# Fitting a nanobody to an Acinetobacter protein E-like domain

This site asks a binder to cover exposed hydrophobic side chains while satisfying the charges and backbone groups beside them. The target is a surface-adhesin protein E-like domain-containing protein from Acinetobacter, and the binder is a nanobody. All structures and binding outcomes here are computed, not measured.

Target sequence: MKKIFLIVALLVPSLSFGAQWKTYATSGEGNQVSALDLDSLKEVKPNVFNVWTNLTDKNLKMNTKINNYVDCKNETINSADIYMYKDGKLINSFINETDILSPPGGSVGWQLVQAVCSKSNSKLK

Starting nanobody: QVQLQESGGGLVQAGGSLRLSCAASGNIDGRTPYGWYRQAPGKEREFVAAIRFRGATVYADSVKGRFTISRDNAKNTVYLQMNSLKPEDTAVYYCASDYRIYWGQGTQVTVSS

Predicted starting complex, target first:
């Protein structure tokens, strides 16, 4: 029991698997939490990174999972695939979107650009 | 710094129509997605419709075929055309932007039977 709980920091399914979610922004007085999946983060071409993000809205019981392409040279985001969940159930999606956003400084979107494109990018791994 | 201002709510008879508007201003990327949400008394706020900058749309099943979301990108304004209104559409309607990070104050829609 105690060794398994010591290994519980090593709890096999929870601690050794899957996405390492890192919060990069909060908003709405903590109601909304934006996190990126560190295990999904990869450079797909020079200065362009693919990364999955999740926006949790606690009050609405919603999660929005987004497949993003972040252009670190132009400081832009393409949210290519968007999945909207209510109480864990998929309610809607947008797939293969081509919109390019240039998030304003200080915004939640800009904080994603900073988290992906910072000089200490190695800290995300 | 970001303001979303809804307008166009009111009282309407069942079967009628209303058009809601949401004007966005302040420190926001005008190409962000927008959406409409609604909250009836004693109920949780629920999704109604969303629109992307290039015009892709999604709707809650309860409003498909009756409601149309659109946007005027030059005016940074989003619309909800509501046709064939039912008493169950009675709610405060909220505009939201940037994946629900910014919210308007809401506009009341009341549909009488």
């Amino acid at each position: 029991m105690k060794k398994i709980f010591l290994i519980v920091a090593l709890l096999v399914p929870s601690l050794s698997f899957g996405a390492q979610w890192k919060t990069y922004a909060t908003s709405g007085e903590g109601n909304q939490v934006s996190a990126l999946d560190l295990d999904s983060l990869k450079e797909v071409k020079p200065n362009v990174f693919n990364v999955w993000t999740n926006l949790t809205d606690k009050n609405l019981k919603m999660n929005t999972k987004i497949n993003n392409y972040v252009d670190c040279k132009n400081e832009t985001i393409n949210s290519a695939d968007i999945y909207m969940y209510k109480d864990g159930k998929l309610i809607n999606s947008f797939i293969n979107e081509t919109d390019i956003l240039s998030p304003p400084g200080g915004s939640v979107g800009w904080q994603l650009v900073q988290a992906v494109c910072s000089k200490s990018n190695s800290k995300l791994k | 710094q970001v303001q979303l201002q809804e307008s166009g709510g009111g009282l309407v008879q069942a079967g009628g129509s209303l058009r809601l508007s949401c004007a966005a201003s302040g420190n926001i990327d005008g190409r962000t997605p927008y959406g409409w949400y609604r909250q009836a008394p004693g109920k949780e706020r629920e999704f109604v419709a969303a629109i992307r900058f290039r015009g892709a749309t999604v709707y809650a099943d309860s409003v498909k075929g009756r409601f149309t979301i659109s946007r005027d990108n030059a005016k940074n304004t989003v619309y909800l055309q509501m046709n064939s209104l039912k008493p169950e559409d009675t709610a405060v309607y909220y505009c939201a932007s940037d994946y629900r990070i910014y919210w308007g104050q809401g506009t009341q829609v009341t549909v009488s039977s």

Numbering is sequential along each chain, with no antibody scheme. Every edit is in the binder, and each variant is made from the running best, initially the starting nanobody.

## A56S and I101F

Is it true that A56S with I101F leaves binding unaffected?

Prediction: No, binding rises. In CDR3, I101 touches only target V108, whereas F101 also reaches target A25, T26, S27, Q32 and L55. In CDR2, S56 trades packing on target F94 for a glancing contact with E97. The ring's broader coverage probably helps, though neither edit is isolated. Both carry forward.

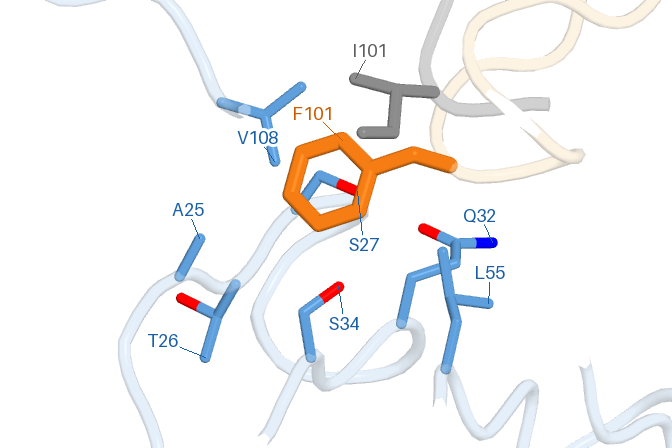
I101F is shown near target A25, S27, L55 and V108, with the old side chain gray, the new one orange and target residues blue. In every panel, a dashed line is a polar contact in that particular model; the text counts only contacts that most of the models share.

## R52W and Y99I

Tighter or looser binding after R52W and Y99I?

Prediction: Far looser, with no reliable placement of the binder. Tryptophan cannot reproduce R52's salt bridges from CDR2 to target E97 and D99, and isoleucine lacks Y99's ring, which extends from CDR3 onto target T64, I66 and I82. Either loss could matter.

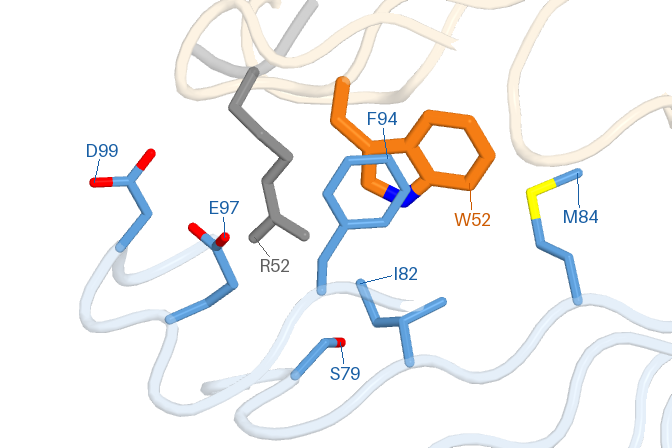
R52W is shown near target F94, E97 and D99.

## N27L and R100F

How does the N27L, R100F variant compare with the running best in affinity?

Prediction: It falls short. In CDR1, L27 loses asparagine's hydrogen bond to the target G105 backbone. In CDR3, F100 still meets target M62 and M84 but gives up hydrogen bonds to N63 and T64. Both positions seem to benefit from polar groups.

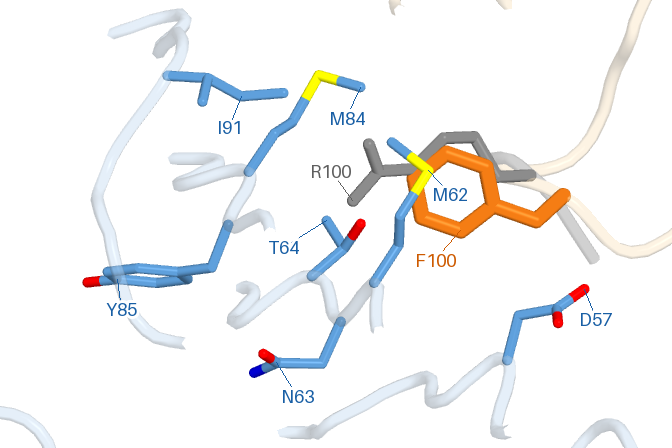
R100F is shown near target M62, N63, T64 and M84.

## R31K and S56D

Do R31K and S56D push affinity up or down?

Prediction: Sharply down, and the pose is uncertain. R31 in CDR1 hydrogen-bonds to the target I100 backbone, a geometry lysine may not match. Aspartate at binder position 56 could also repel target E97.

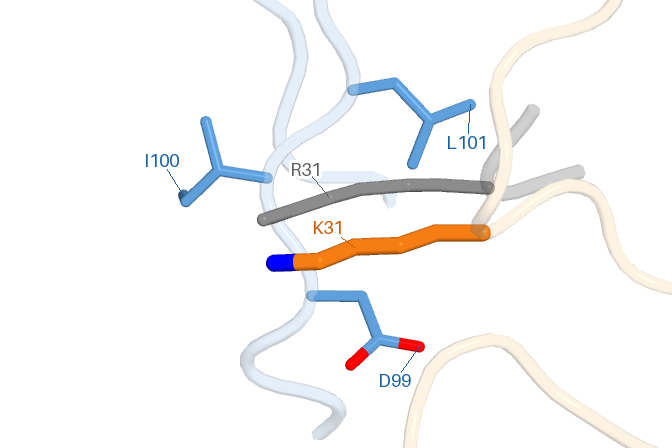
R31K is overlaid on the earlier design's pose, near target D99, I100 and L101.

## D29Q and Y102H

Would a variant with D29Q and Y102H lose grip on the target?

Prediction: Yes, severely, leaving no dependable pose. D29 in CDR1 lies against target L101 and P103 and hydrogen-bonds to the S102 backbone, while binder Y102 only grazes the target. Lengthening residue 29 is therefore the likelier cause.

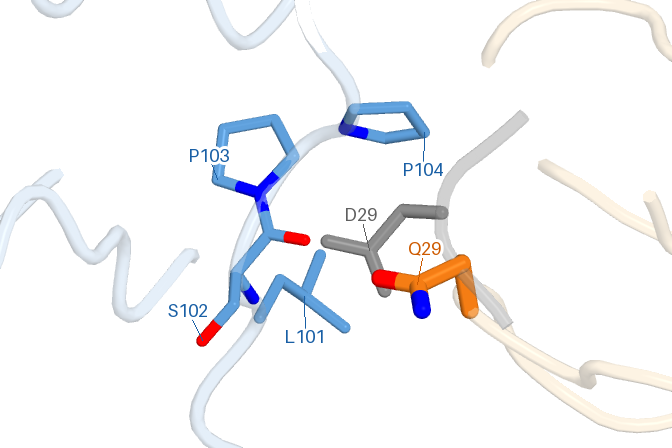
D29Q is shown near target L101, S102 and P103.

## V58I and R100Q

What is the binding consequence of V58I with R100Q?

Prediction: Enhanced binding. The larger I58 in CDR2 keeps target F94 and adds N92. Binder Q100 retains only arginine's hydrogen bond to target T64, suggesting that a positive charge is dispensable here. Credit cannot be divided, and both edits carry forward.

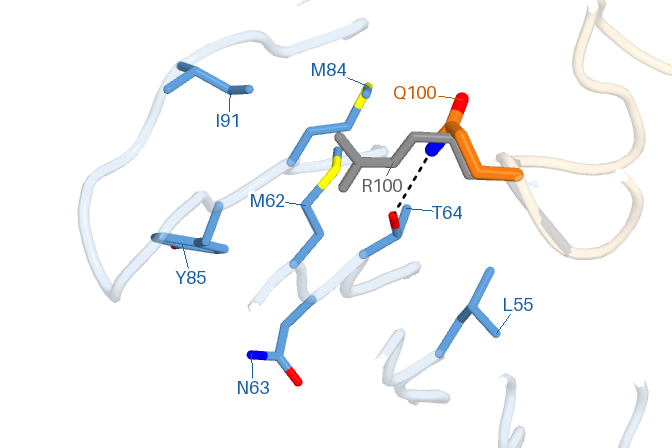
R100Q is shown near target M62, T64 and M84.

## R31S and R52H

Is it true that R31S with R52H makes no difference to binding?

Prediction: No, binding drops steeply, and no trustworthy pose emerges. The arginines reach the target backbone at I100 and S79, respectively, and R52 pairs with target D99. The shorter replacements probably cannot span those gaps.

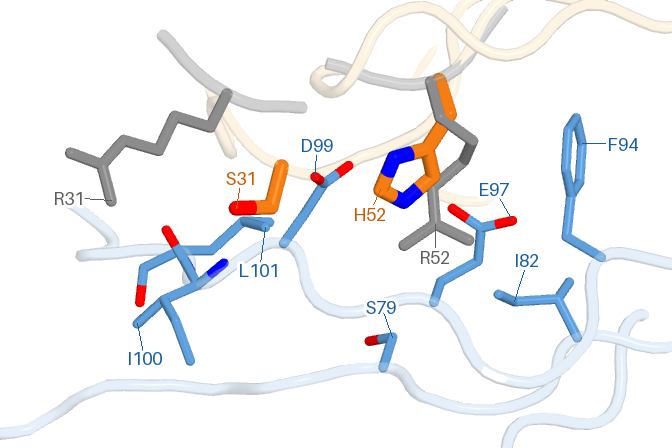
R52H and R31S are overlaid on the earlier design's pose, near target S79, D99 and I100.

## S56A and F101Y

Is binding tighter or looser after S56A and F101Y?

Prediction: Much looser. In the running best, S56 touches target F94 and hydrogen-bonds to E97; alanine does neither. Y101 gains hydrogen bonds but leaves target A25 and T26, so its polar contacts apparently fail to repay the combined losses.

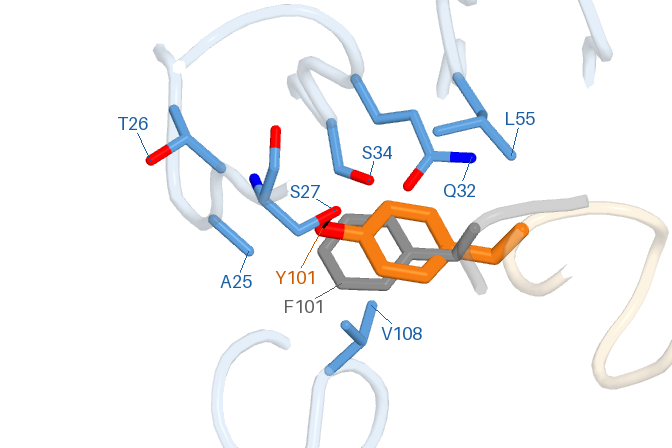
F101Y is shown near target A25, T26, S27 and Q32.

## R52D and D98E

How does affinity with R52D and D98E compare with the running best?

Prediction: It falls far short, without a credible pose. R52D puts a negative charge where arginine pairs with target D99, plausibly turning attraction into repulsion. D98E lengthens a CDR3 side chain already touching target V108.

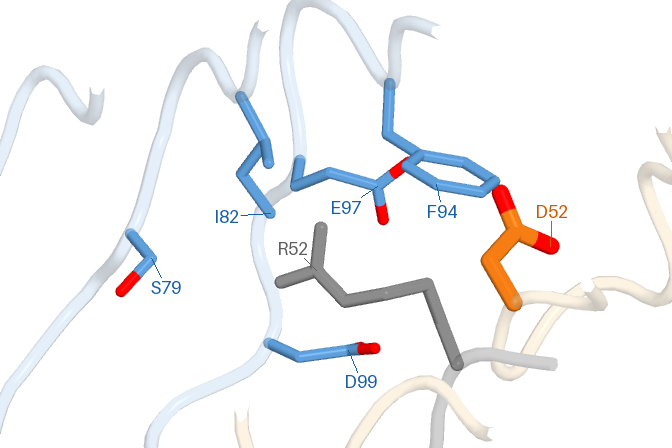
R52D is shown near target S79, E97 and D99.

## I58T and F101Y

Which way do I58T and F101Y push affinity?

Prediction: Far down, with the binder's placement unresolved. Both edits bring hydroxyls to largely nonpolar contacts, where I58 meets target F94 and F101 meets target L55 and V108. Burying these groups may be costly.

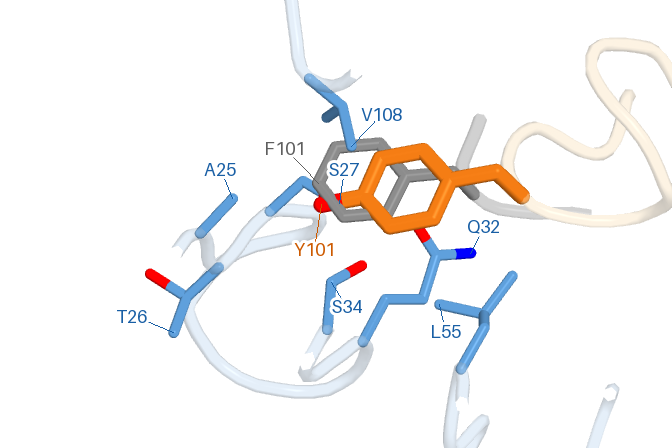
F101Y is shown near target A25, L55 and V108.

## N27E and F101V

Would N27E with F101V loosen the binder's grip?

Prediction: Yes, greatly. Of the broad patch under F101, valine reaches only target V108. E27 loses the hydrogen bond to target G105 and merely brushes P104. Both loops appear less well anchored.

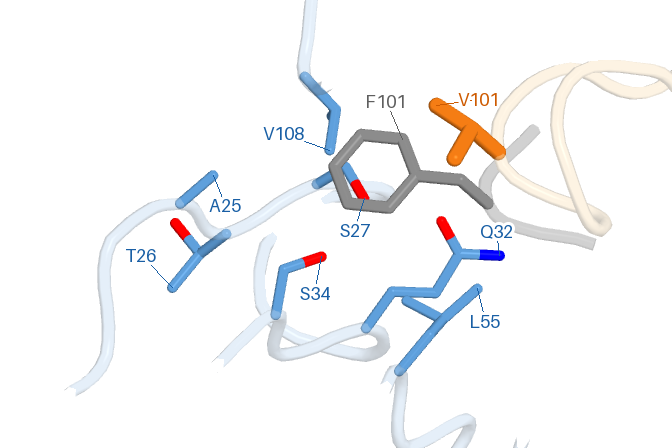
F101V is shown near target A25, L55 and V108.

## D98M and F101Y

What do D98M and F101Y mean for binding?

Prediction: Greatly reduced binding. M98 shifts from target V108 to L101, and binder Y101 keeps only target L55 and V108. Every variant with Y101 fares poorly, which suggests an unwelcome hydroxyl, although another edit always accompanies it.

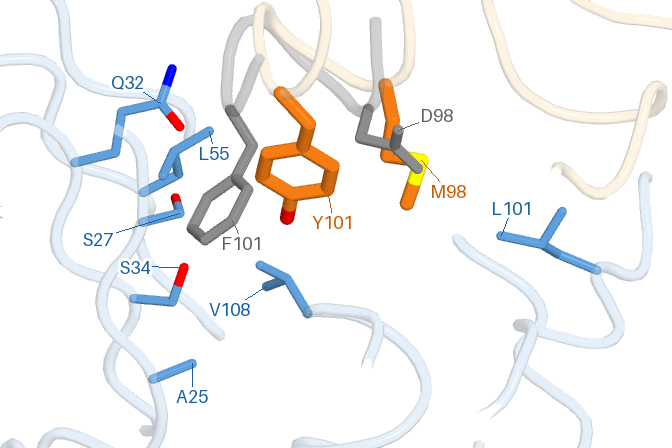
F101Y and D98M are shown near target L55, L101 and V108.

## N27F and R54S

Is it true that binding is indifferent to N27F with R54S?

Prediction: No, it drops heavily. F27 cannot make asparagine's hydrogen bond to target G105. In CDR2, S54 loses arginine's hydrogen bond to target T98 and salt bridge with D99. Either polar loss could contribute.

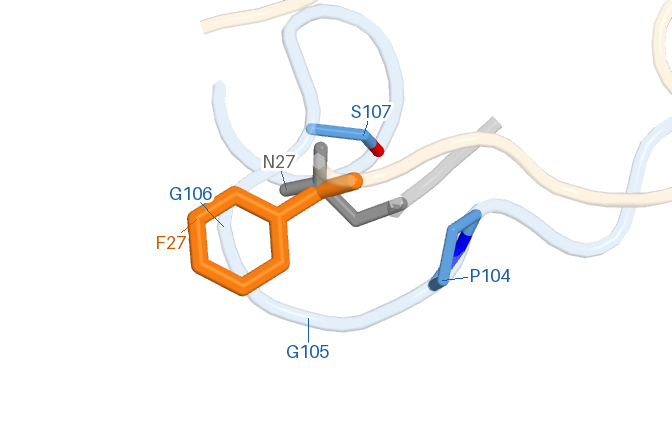
N27F is shown near target P104, G105 and S107.

## F53V and D98E

Tighter or looser binding with F53V and D98E?

Prediction: Far looser, and no pose is convincing. F53 in CDR2 rests on target D99 and hydrogen-bonds to it through the binder backbone, which branched valine might distort. Glutamate may again be too long beside target V108.

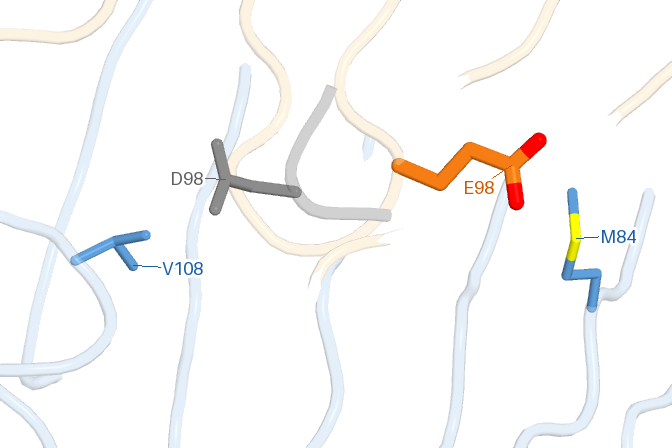
D98E is overlaid on the earlier design's pose, with target M84 and V108.

## G30S and Y99F

How does the G30S, Y99F variant compare in affinity?

Prediction: It outperforms the running best. F99 gives up tyrosine's hydrogen bond to target S79, keeps I66 and I82, and adds T64. A plain ring may suit this mostly nonpolar patch. Binder residue 30 has no stable contact before or after, but could influence CDR1's shape. Both edits carry forward.

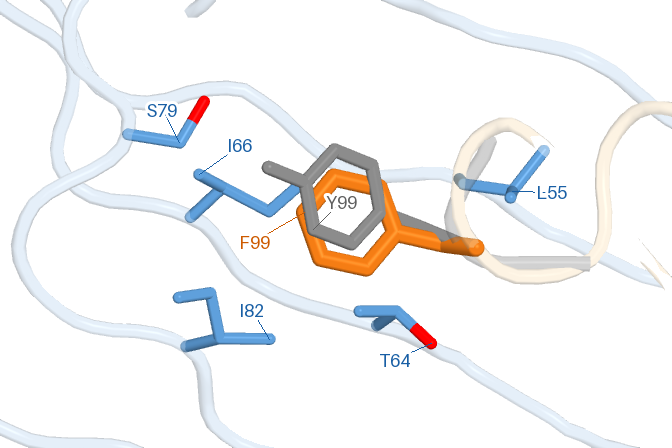
Y99F is shown near target T64, I66, S79 and I82.

## R31L and F99Y

Does affinity go up or down with R31L and F99Y?

Prediction: Steeply down. Leucine loses arginine's hold on target I100 and L101, while Y99 leaves target T64 without regaining the S79 hydrogen bond. Both edits plausibly hurt.

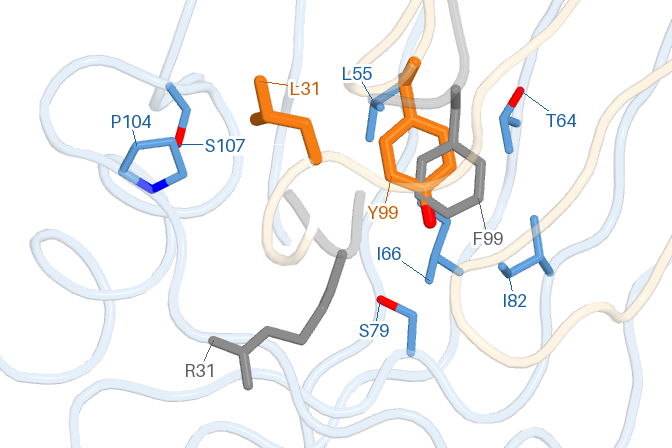
F99Y and R31L are shown with target T64, I66, I82 and P104.

## D29G and D98N

Would the binder lose grip with D29G and D98N?

Prediction: Yes, a great deal. Glycine gives up D29's packing on target L101 and P103 and its hydrogen bond to S102. N98 still touches target V108, so the contacts point more toward D29G.

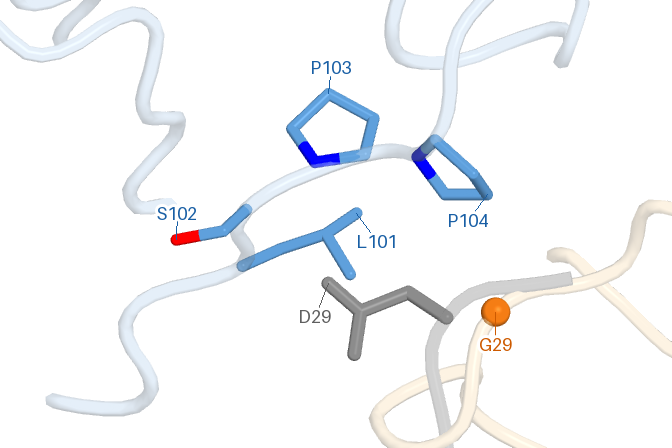
D29G is shown near target L101, S102 and P103.

## R52K and Q100D

What happens to binding with R52K and Q100D?

Prediction: It is much reduced. Lysine keeps most of arginine's contacts, but its salt bridge moves from target D99 to E97. D100 loses glutamine's packing on target M62 and hydrogen bond to T64, so lysine alone cannot be blamed.

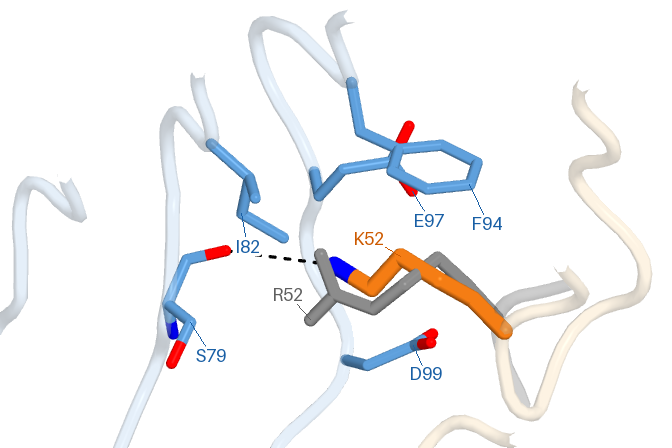
R52K is shown near target S79, E97 and D99.

## P33R and F99Y

Is it true that P33R with F99Y leaves binding unchanged?

Prediction: No, it drops sharply. In CDR1, R33 reaches target F94 where proline has no lasting contact, but Y99 loses target T64, and binder R52 loses its bond to target S79. Replacing rigid proline may disturb neighbouring loops.

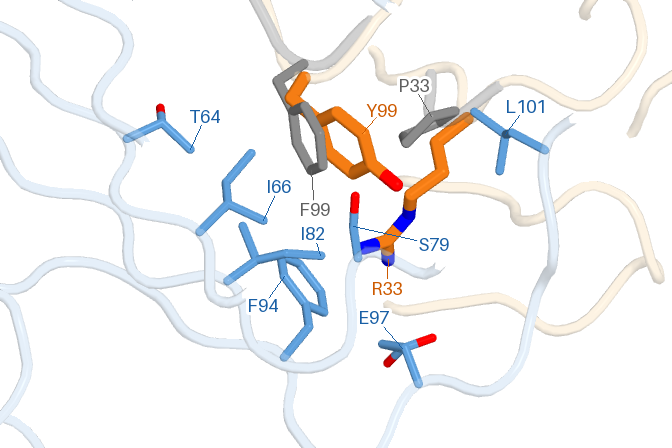
F99Y and P33R are shown near target T64, I82 and F94.

## What this target wants

The overall best design carries G30S, A56S, V58I, Y99F, R100Q and I101F, and is predicted to bind far better than the start, with a confidently modelled interface.

Final nanobody: QVQLQESGGGLVQAGGSLRLSCAASGNIDSRTPYGWYRQAPGKEREFVAAIRFRGSTIYADSVKGRFTISRDNAKNTVYLQMNSLKPEDTAVYYCASDFQFYWGQGTQVTVSS

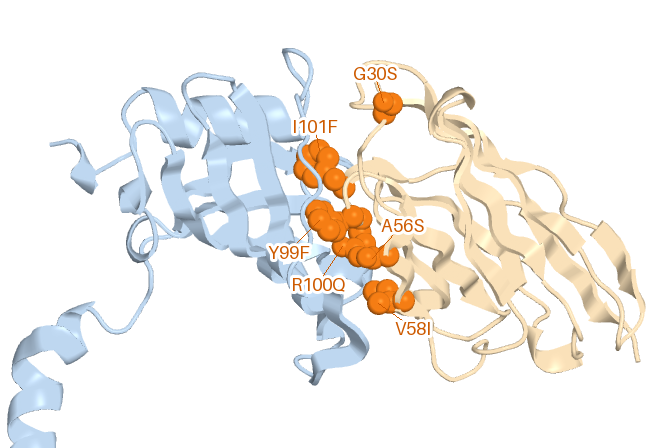
The final complex shows the target in pale blue, the binder in pale orange and the changed side chains as orange spheres.

The predictions favor phenylalanines in CDR3: F99 against target T64, I66 and I82, and F101 across target A25 to S27, L55 and V108. Beside them, they favor neutral, polar Q100 for target T64 and short D98 by target V108. Binder I58 and S56 cover target F94, with the serine also bonding to E97.

Around this packing, the predictions favor keeping R52 and R54 at target D99, and N27, D29 and R31 as hydrogen-bond partners for the target loop from I100 to G105. They disfavor stripping these polar groups, placing acids near target E97 and D99, shrinking F101, or adding a hydroxyl to either CDR3 phenylalanine. Because the edits come in pairs, each single-position preference remains an inference.